The target is a metal-binding protein from Alphaproteobacteria.

Target sequence: MPRIVICKTCQPAPDADPDPKTDFVDADGFVRQLGTALDQAELPETFEITQVDCMGSCSDPTSVALQGTGRASYLFAGLSAHRDIDDIIATCREYLNAPDGWIEDARGCGRLRFCLKARIPAL

Starting minibinder sequence: GPSEKEEKRAEKLLEAILKSFKGVWASFDPEEKRGAVQVPNDPDGIFIVADSNEEAVALFEEVIKKLQ

In silico complex, binder last:
């Protein structure tokens, strides 16, 4: 089962824009909104959503990772539940479609195509 | 216009990268005028974002030159 991993210790940026569309959403809120969107998306496989402590990108909140047995792993940073849920879903679809989860043409990943912090080949 | 020419050039170069080389993470957004590439196994080539059409063209040309 592939997995979406959300950092539960990310905090809002010190100079956060007061715009409600970019306001910080904590991990519990992120999980709820993403879970609703995943249920509606009808992806070919079900993603488990997990929360973890810091993944090393706390200066660029919120961090979200993708992983799955036999698939590549990704770390993205600077994501917002207010603007990026649809692009996270699109990236999950690309992840399932790519051999071993190894995405090459990132045009289908929306804003996440510019948010990559790490890409780890499948084992 | 010149920006439109660079946009079309960037799209052609992106297609060439995706067609010709394996393992590269690559994309281009003509509306945001941004490109991005990550080339595996390149000690100087971590994740790179270009923030204009002109920078995306230069980035993609450099990637093609390195991978030929």
């Amino acid at each position: 089962m592939p997995r979406i991993v959300i950092c539960k210790t990310c905090q809002p940026a010190p100079d956060a824009d007061p715009d409600p569309k970019t306001d910080f959403v904590d991990a519990d809120g992120f999980v709820r909104q993403l879970g609703t969107a995943l249920d509606q998306a009808e992806l070919p496989e079900t993603f488990e959503i997990t929360q973890v402590d810091c993944m090393g990108s706390c200066s660029d909140p919120t961090s979200v990772a993708l992983q799955g047995t036999g698939r590549a792993s990704y770390l993205f940073a600077g994501l917002s539940a207010h603007r990026d849920i649809d692009d996270i879903i699109a990236t999950c679809r690309e992840y399932l479609n790519a051999p071993d989860g190894w995405i090459e043409d990132a045009r289908g990943c929306g804003r996440l195509r510019f948010c990559l912090k790490a890409r780890i080949p499948a084992l | 216009g010149p920006s439109e020419k660079e946009e079309k050039r960037a799209e052609k170069l992106l297609e060439a990268i995706l067609k010709s080389f394996k393992g590269v993470w690559a994309s281009f957004d003509p509306e945001e005028k941004r490109g991005a590439v990550q080339v595996p196994n390149d000690p100087d080539g971590i994740f790179i974002v270009a923030d204009s059409n002109e920078e995306a063209v230069a980035l993609f040309e450099e990637v093609i030159k390195k991978l030929q």

Nothing here is measured: all structures and effects on binding are a model's predictions.

## Design 1

Should Q38R/F47A bind worse than the starting design?

Prediction: Yes, worse. Binder Gln38 hydrogen-bonds to target Arg119, and binder Phe47 rests against target Phe114 and Leu116. The variant cannot be placed reliably, but arginine facing arginine may bring repulsion.

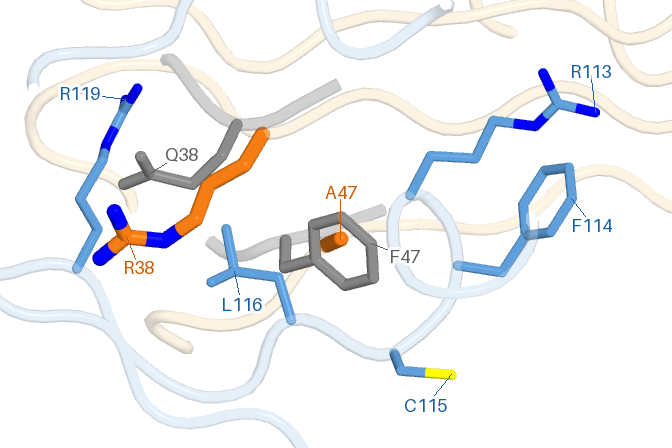
Q38R/F47A, with old side chains gray, new ones orange, and target residues including Phe114, Leu116 and Arg119 blue. Only one of the repeated predictions is pictured each time, with dashes for its possible hydrogen bonds; only those that persist from model to model count as bonds in the text.

## Design 2

Is D29N/F47Y predicted to bind more strongly?

Prediction: No, it appears to bind far more weakly, and its position is uncertain. Neutral asparagine cannot keep binder Asp29's salt bridge to target Arg113, while tyrosine adds a hydroxyl near a hydrophobic patch. Either could be costly.

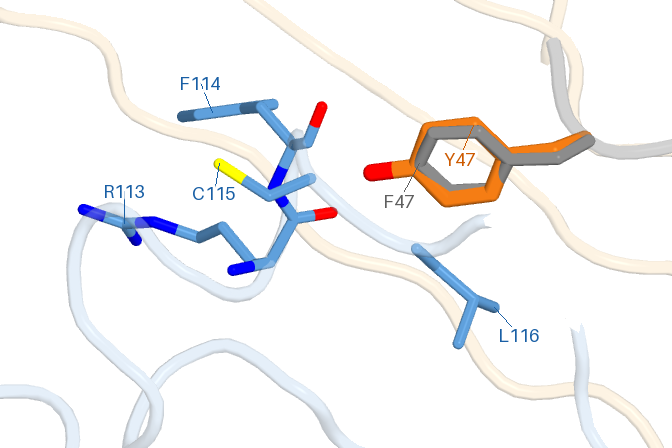
F47Y overlaid on the earlier pose, near target Phe114 and Leu116.

## Design 3

Does K22N/D29A undermine what the starting design does well?

Prediction: Yes, severely, leaving no dependable complex. Binder Lys22 only grazes target Glu104, so removing the salt bridge to target Arg113 is again a likely cause.

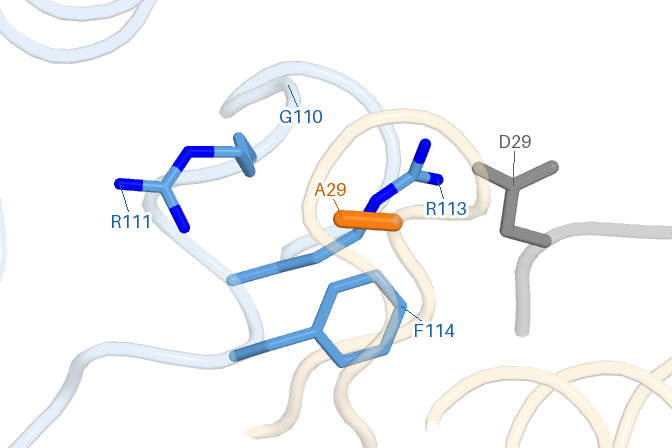
D29A overlaid on the earlier pose, near target Arg113 and Phe114.

## Design 4

Is R34L/A36I expected to enhance or reduce affinity?

Prediction: It should reduce it. Arg34 and Ala36, on the binder's second strand, both lie against target Phe114. Branched replacements might crowd that ring, though the geometry is unresolved.

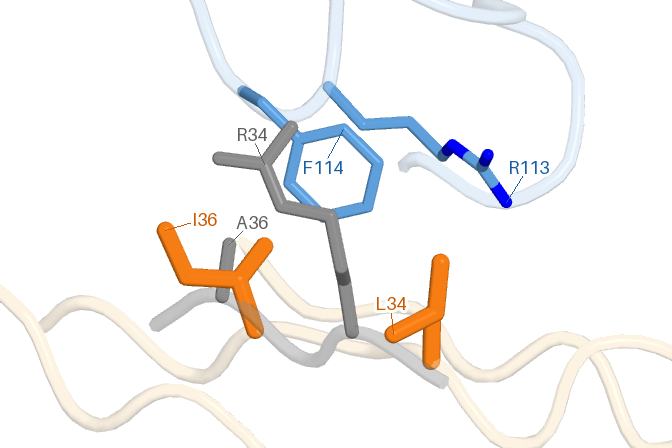
R34L/A36I beside target Arg113 and Phe114.

## Design 5

How does A26H/F47M change predicted binding?

Prediction: It erodes binding sharply. Binder Ala26, on the first strand, pairs backbone to backbone with target Glu104 and Ala106. Histidine might disturb this pairing, but without a trustworthy structure, methionine's fit against target Phe114 and Leu116 is equally suspect.

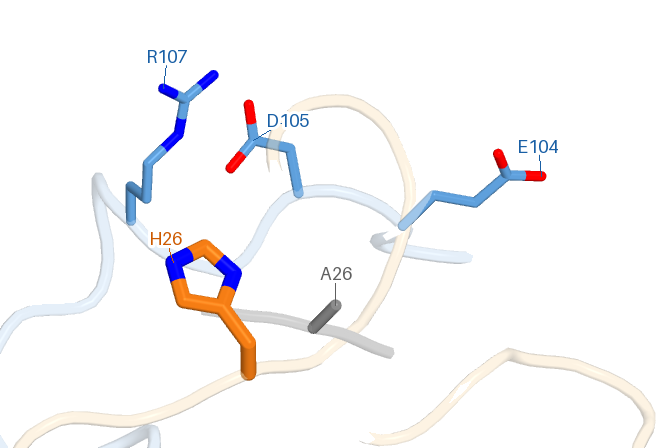
A26H beside target Glu104, Asp105 and Arg107.

## Design 6

Would A26L/F47P make the modelled complex more or less stable?

Prediction: Far more stable, making this the best design so far. Binder Leu26 keeps the backbone pairing and extends it to target Arg107, which it also leans against. Binder Pro47 gives up the old ring's steady contacts.

Elsewhere, binder Glu11 gains a salt bridge to target Arg107 while binder Leu14 loses touch with it. Leucine may suit the arginine's hydrocarbon stem, and proline may stiffen its loop, but neither swap can take sole credit.

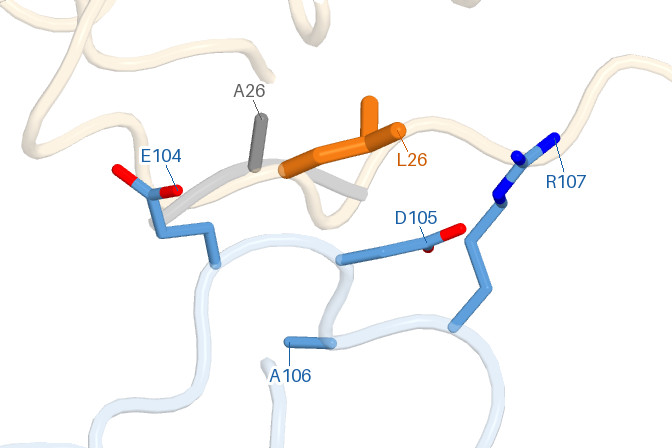
A26L beside target Glu104, Ala106 and Arg107.

## Design 7

Should S20K/W25F bind worse than the best design so far?

Prediction: Yes, far worse, with no clear placement. Binder Ser20 has no lasting target contact. Binder Trp25 nestles among target Tyr74, Ile103, Ala106, Arg113, Leu116 and Arg119. Phenylalanine cannot make its hydrogen bond to the Arg113 backbone, but this pair does not establish which swap is responsible.

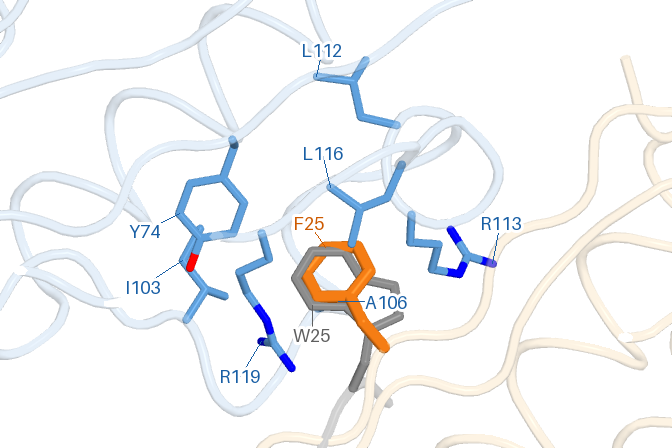
W25F among target Tyr74, Ile103, Arg113 and Leu116.

## Design 8

Is V24A/L26Q predicted to bind more strongly?

Prediction: No, much more weakly. Binder Val24 and Leu26 both make backbone hydrogen bonds to the target loop carrying Glu104. No convincing complex emerges; less hydrophobic side chains may support this stretch poorly.

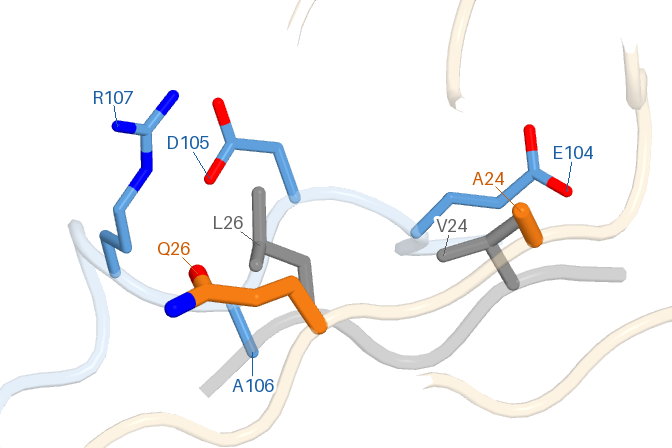
V24A/L26Q overlaid on the earlier pose, near target Glu104 through Arg107.

## Design 9

Does K22P/W25F undermine the best design so far?

Prediction: Yes, badly. Proline constrains a binder loop that skims target Glu104, while phenylalanine shrinks the ring beside target Ile103 and Leu116. The new arrangement is too uncertain to reveal the cause.

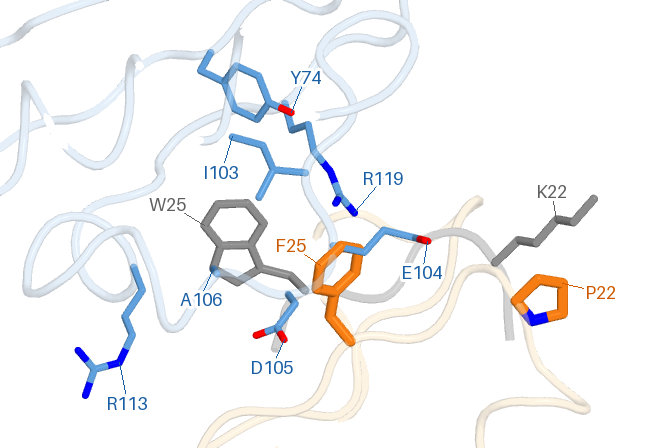
K22P/W25F overlaid on the earlier pose, near target Ile103, Glu104 and Arg113.

## Design 10

Is W25F/I48R expected to enhance or reduce affinity?

Prediction: It should enhance it, and both swaps are kept. Binder Phe25 loses target Tyr74 and the hydrogen bond but retains the rest of the pocket. Binder Leu14 regains target Arg107 as binder Glu11 lets go.

Binder position 48, on the third strand, has no steady target contact before or after. Since W25F fares badly with other partners, Arg48 may help indirectly, though the contacts do not show how.

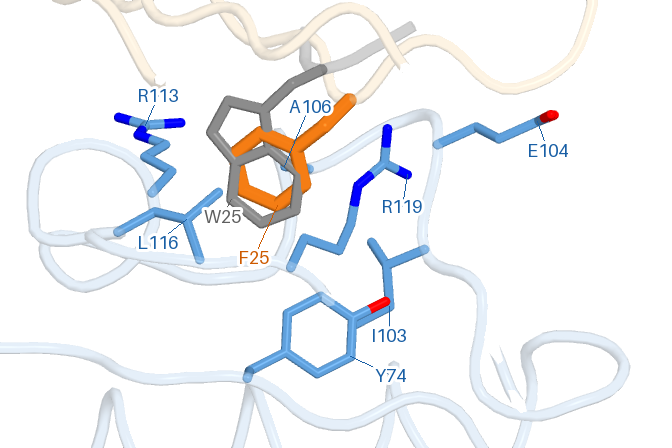
W25F among target Tyr74, Ile103, Ala106 and Leu116.

## Design 11

How does K22P/L26A change predicted binding?

Prediction: It boosts binding, and both swaps carry forward. Binder Pro22 brushes target Glu104 as lysine does, and binder Ala26 keeps the backbone bonds to target Glu104 and Ala106. The leucine it replaces no longer leans on target Arg107, so may be dispensable. The unchanged contacts leave the gain unexplained.

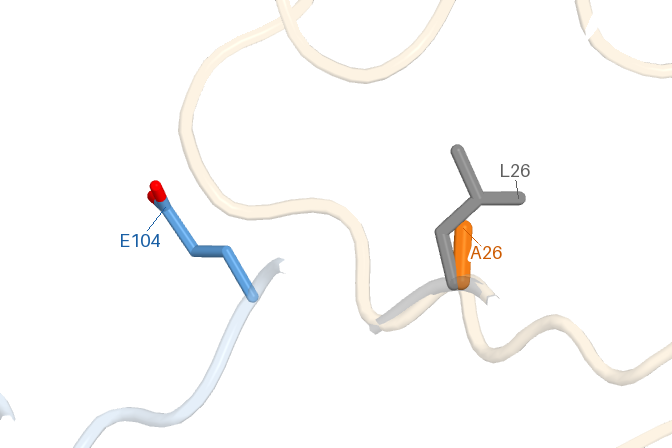
L26A beside target Glu104.

## Design 12

Would F28E/V49F make the modelled complex more or less stable?

Prediction: Far less stable, without a well-defined arrangement. Binder Val49 meets target Phe114, where a larger ring may not fit. Binder Phe28 hardly reaches the target, so glutamate might instead unsettle the binder's fold.

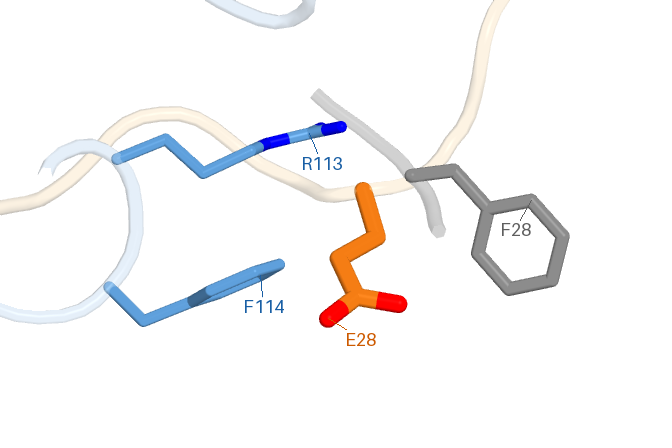
F28E near target Arg113 and Phe114.

## Design 13

Should L18I/F28V bind worse than the best design so far?

Prediction: Yes, far worse. Binder Ile18, in the first helix, still meets target Asp105, and binder Val28 remains peripheral. Binder Arg34 now approaches target Arg111, so repulsion may contribute, as may poorer packing within the binder.

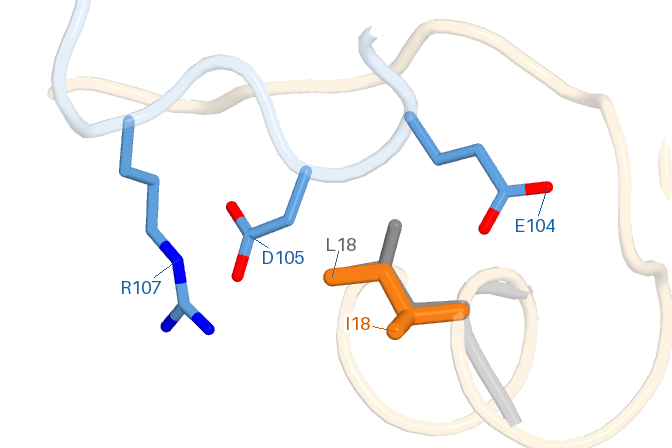
L18I beside target Glu104, Asp105 and Arg107.

## Design 14

Is L14F/F28P predicted to bind more strongly?

Prediction: No, far more weakly, and it finds no reliable position. Phenylalanine adds bulk where binder Leu14 meets target Arg107. Proline, lacking a backbone hydrogen-bond donor, may disrupt the binder's first strand.

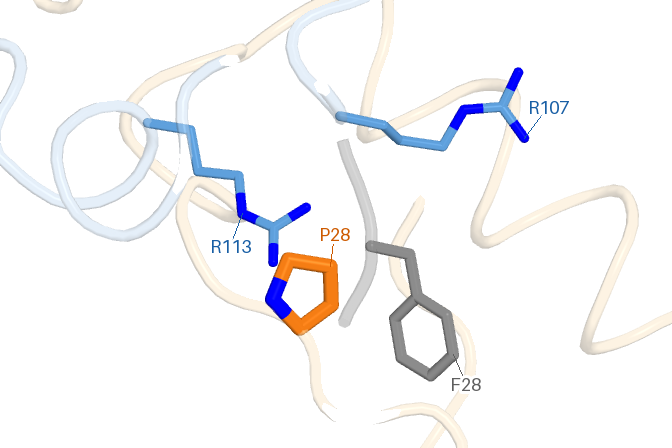
F28P overlaid on the earlier pose, near target Arg107 and Arg113.

## Design 15

Does G23N/G35A undermine the best design so far?

Prediction: Yes, it does. Binder Asn23 keeps glycine's backbone bonds and adds packing and a hydrogen bond with target Trp102, while binder position 35 still only grazes target Phe114. Added contacts evidently do not guarantee improvement; replacing either glycine may strain the backbone.

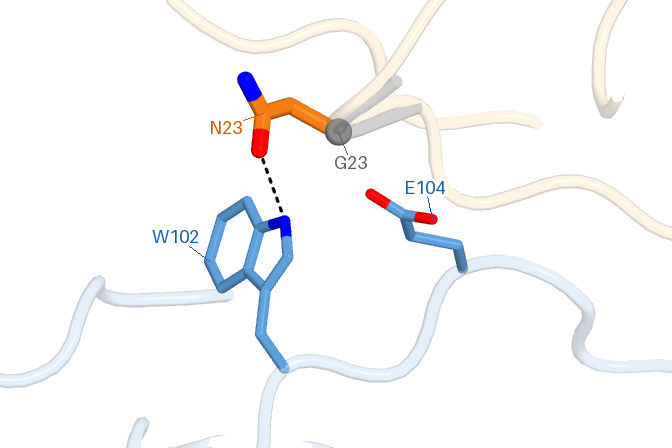
G23N beside target Trp102 and Glu104.

## Design 16

Is G23S/F28Y expected to enhance or reduce affinity?

Prediction: It should reduce it greatly. Binder Ser23 loses glycine's backbone bonds to target Trp102, Glu104 and Arg119. Binder Tyr28 makes no steady contact, and binder Ser27 loses its hydrogen bond to target Arg113. The missing bonds plausibly explain the drop.

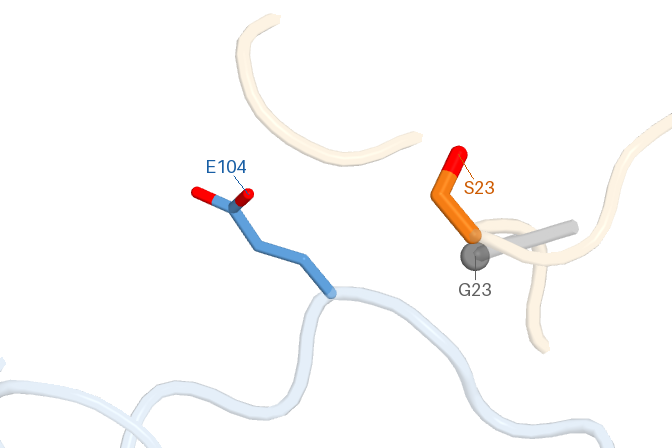
G23S near target Glu104, with the old binder overlaid on the new pose.

## Design 17

How does A26M/F28M change predicted binding?

Prediction: It erodes binding heavily. Binder Met26 preserves the backbone pairing, and binder Met28 adds only a faint touch on target Phe114. These contacts do not account for the loss.

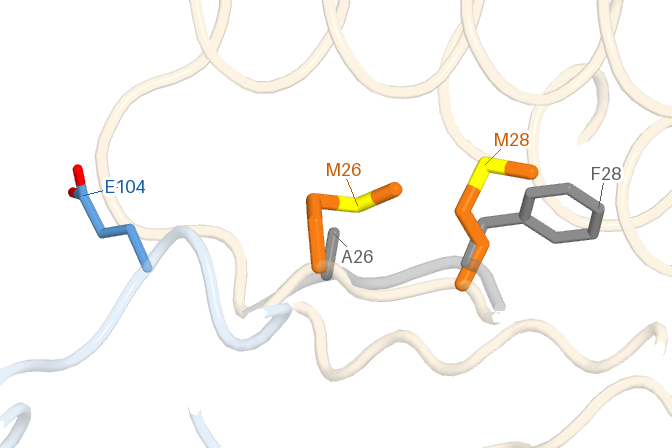
A26M/F28M with target Glu104.

## Design 18

Would S27W/F28Q make the modelled complex more or less stable?

Prediction: Much less stable. Binder Trp27 reaches target Phe114 but forfeits serine's hydrogen bond to target Arg113. Binder Asp29 and Ala36 lose their hold on that phenylalanine, suggesting that tryptophan crowds its neighbours. Binder Gln28 stays marginal to the interface, though losing its ring may also matter.

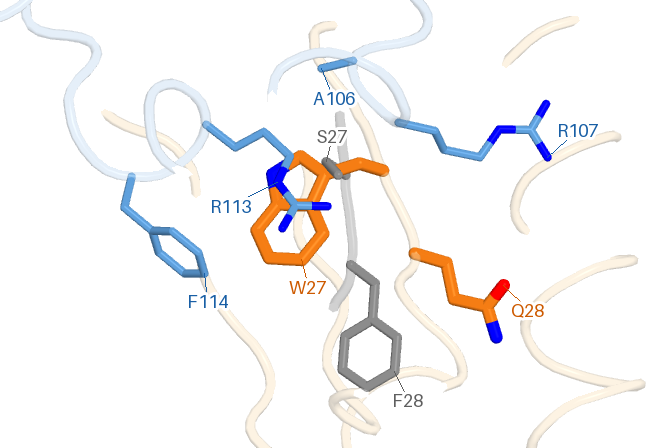
S27W/F28Q beside target Arg107, Arg113 and Phe114.

## Design 19

Should G35S/Q38F bind worse than the best design so far?

Prediction: Yes, far worse, with its placement in doubt. Phenylalanine cannot reproduce binder Gln38's side-chain hydrogen bond to target Arg119, and serine may be cramped at binder position 35.

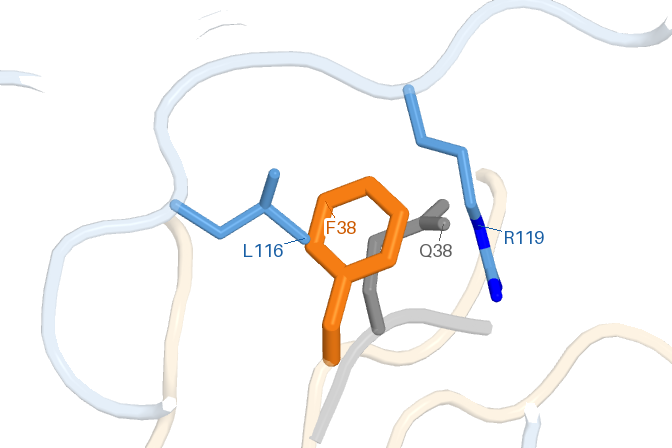
Q38F beside target Leu116 and Arg119.

## Which design comes out best?

Design 11 does, with predicted binding far better than the start. It carries K22P/W25F/F47P/I48R, with position 26 back at alanine.

Final sequence: GPSEKEEKRAEKLLEAILKSFPGVFASFDPEEKRGAVQVPNDPDGIPRVADSNEEAVALFEEVIKKLQ

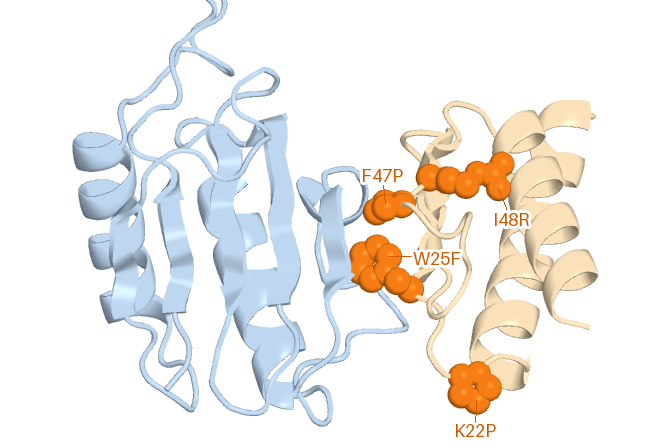
The final complex, with the target pale blue, the binder pale orange, and side chains that differ from the start as orange spheres.

## What does this target want from a binder?

The predictions favor a binder strand whose backbone pairs with target Glu104 and Ala106 through position 26, where alanine or leucine serves. Binder Gly23 adds backbone bonds just before it. An aromatic ring at binder position 25 fills the pocket around target Ile103 and Leu116, although phenylalanine's success depends on the accompanying swaps.

The target's arginines are best met by acidic or polar partners: binder Glu15 for target Arg107, binder Ser27 and Asp29 for target Arg113, and binder Gln38 for target Arg119. Binder Leu14 and Leu18 cover the target loop from the helix. Binder Arg34 and the compact Ala36 and Val49 surround target Phe114, and in the final model binder Pro47 rests on target Leu116 and Lys117.

The predictions disfavor neutralizing binder Asp29, adding bulk around target Phe114, and replacing binder Gly23, Gly35 or Gln38. Every design that replaces binder Phe28 also fares far worse, which suggests a structural role despite its slight contact. Because all swaps come in pairs, these preferences for single positions remain inferences.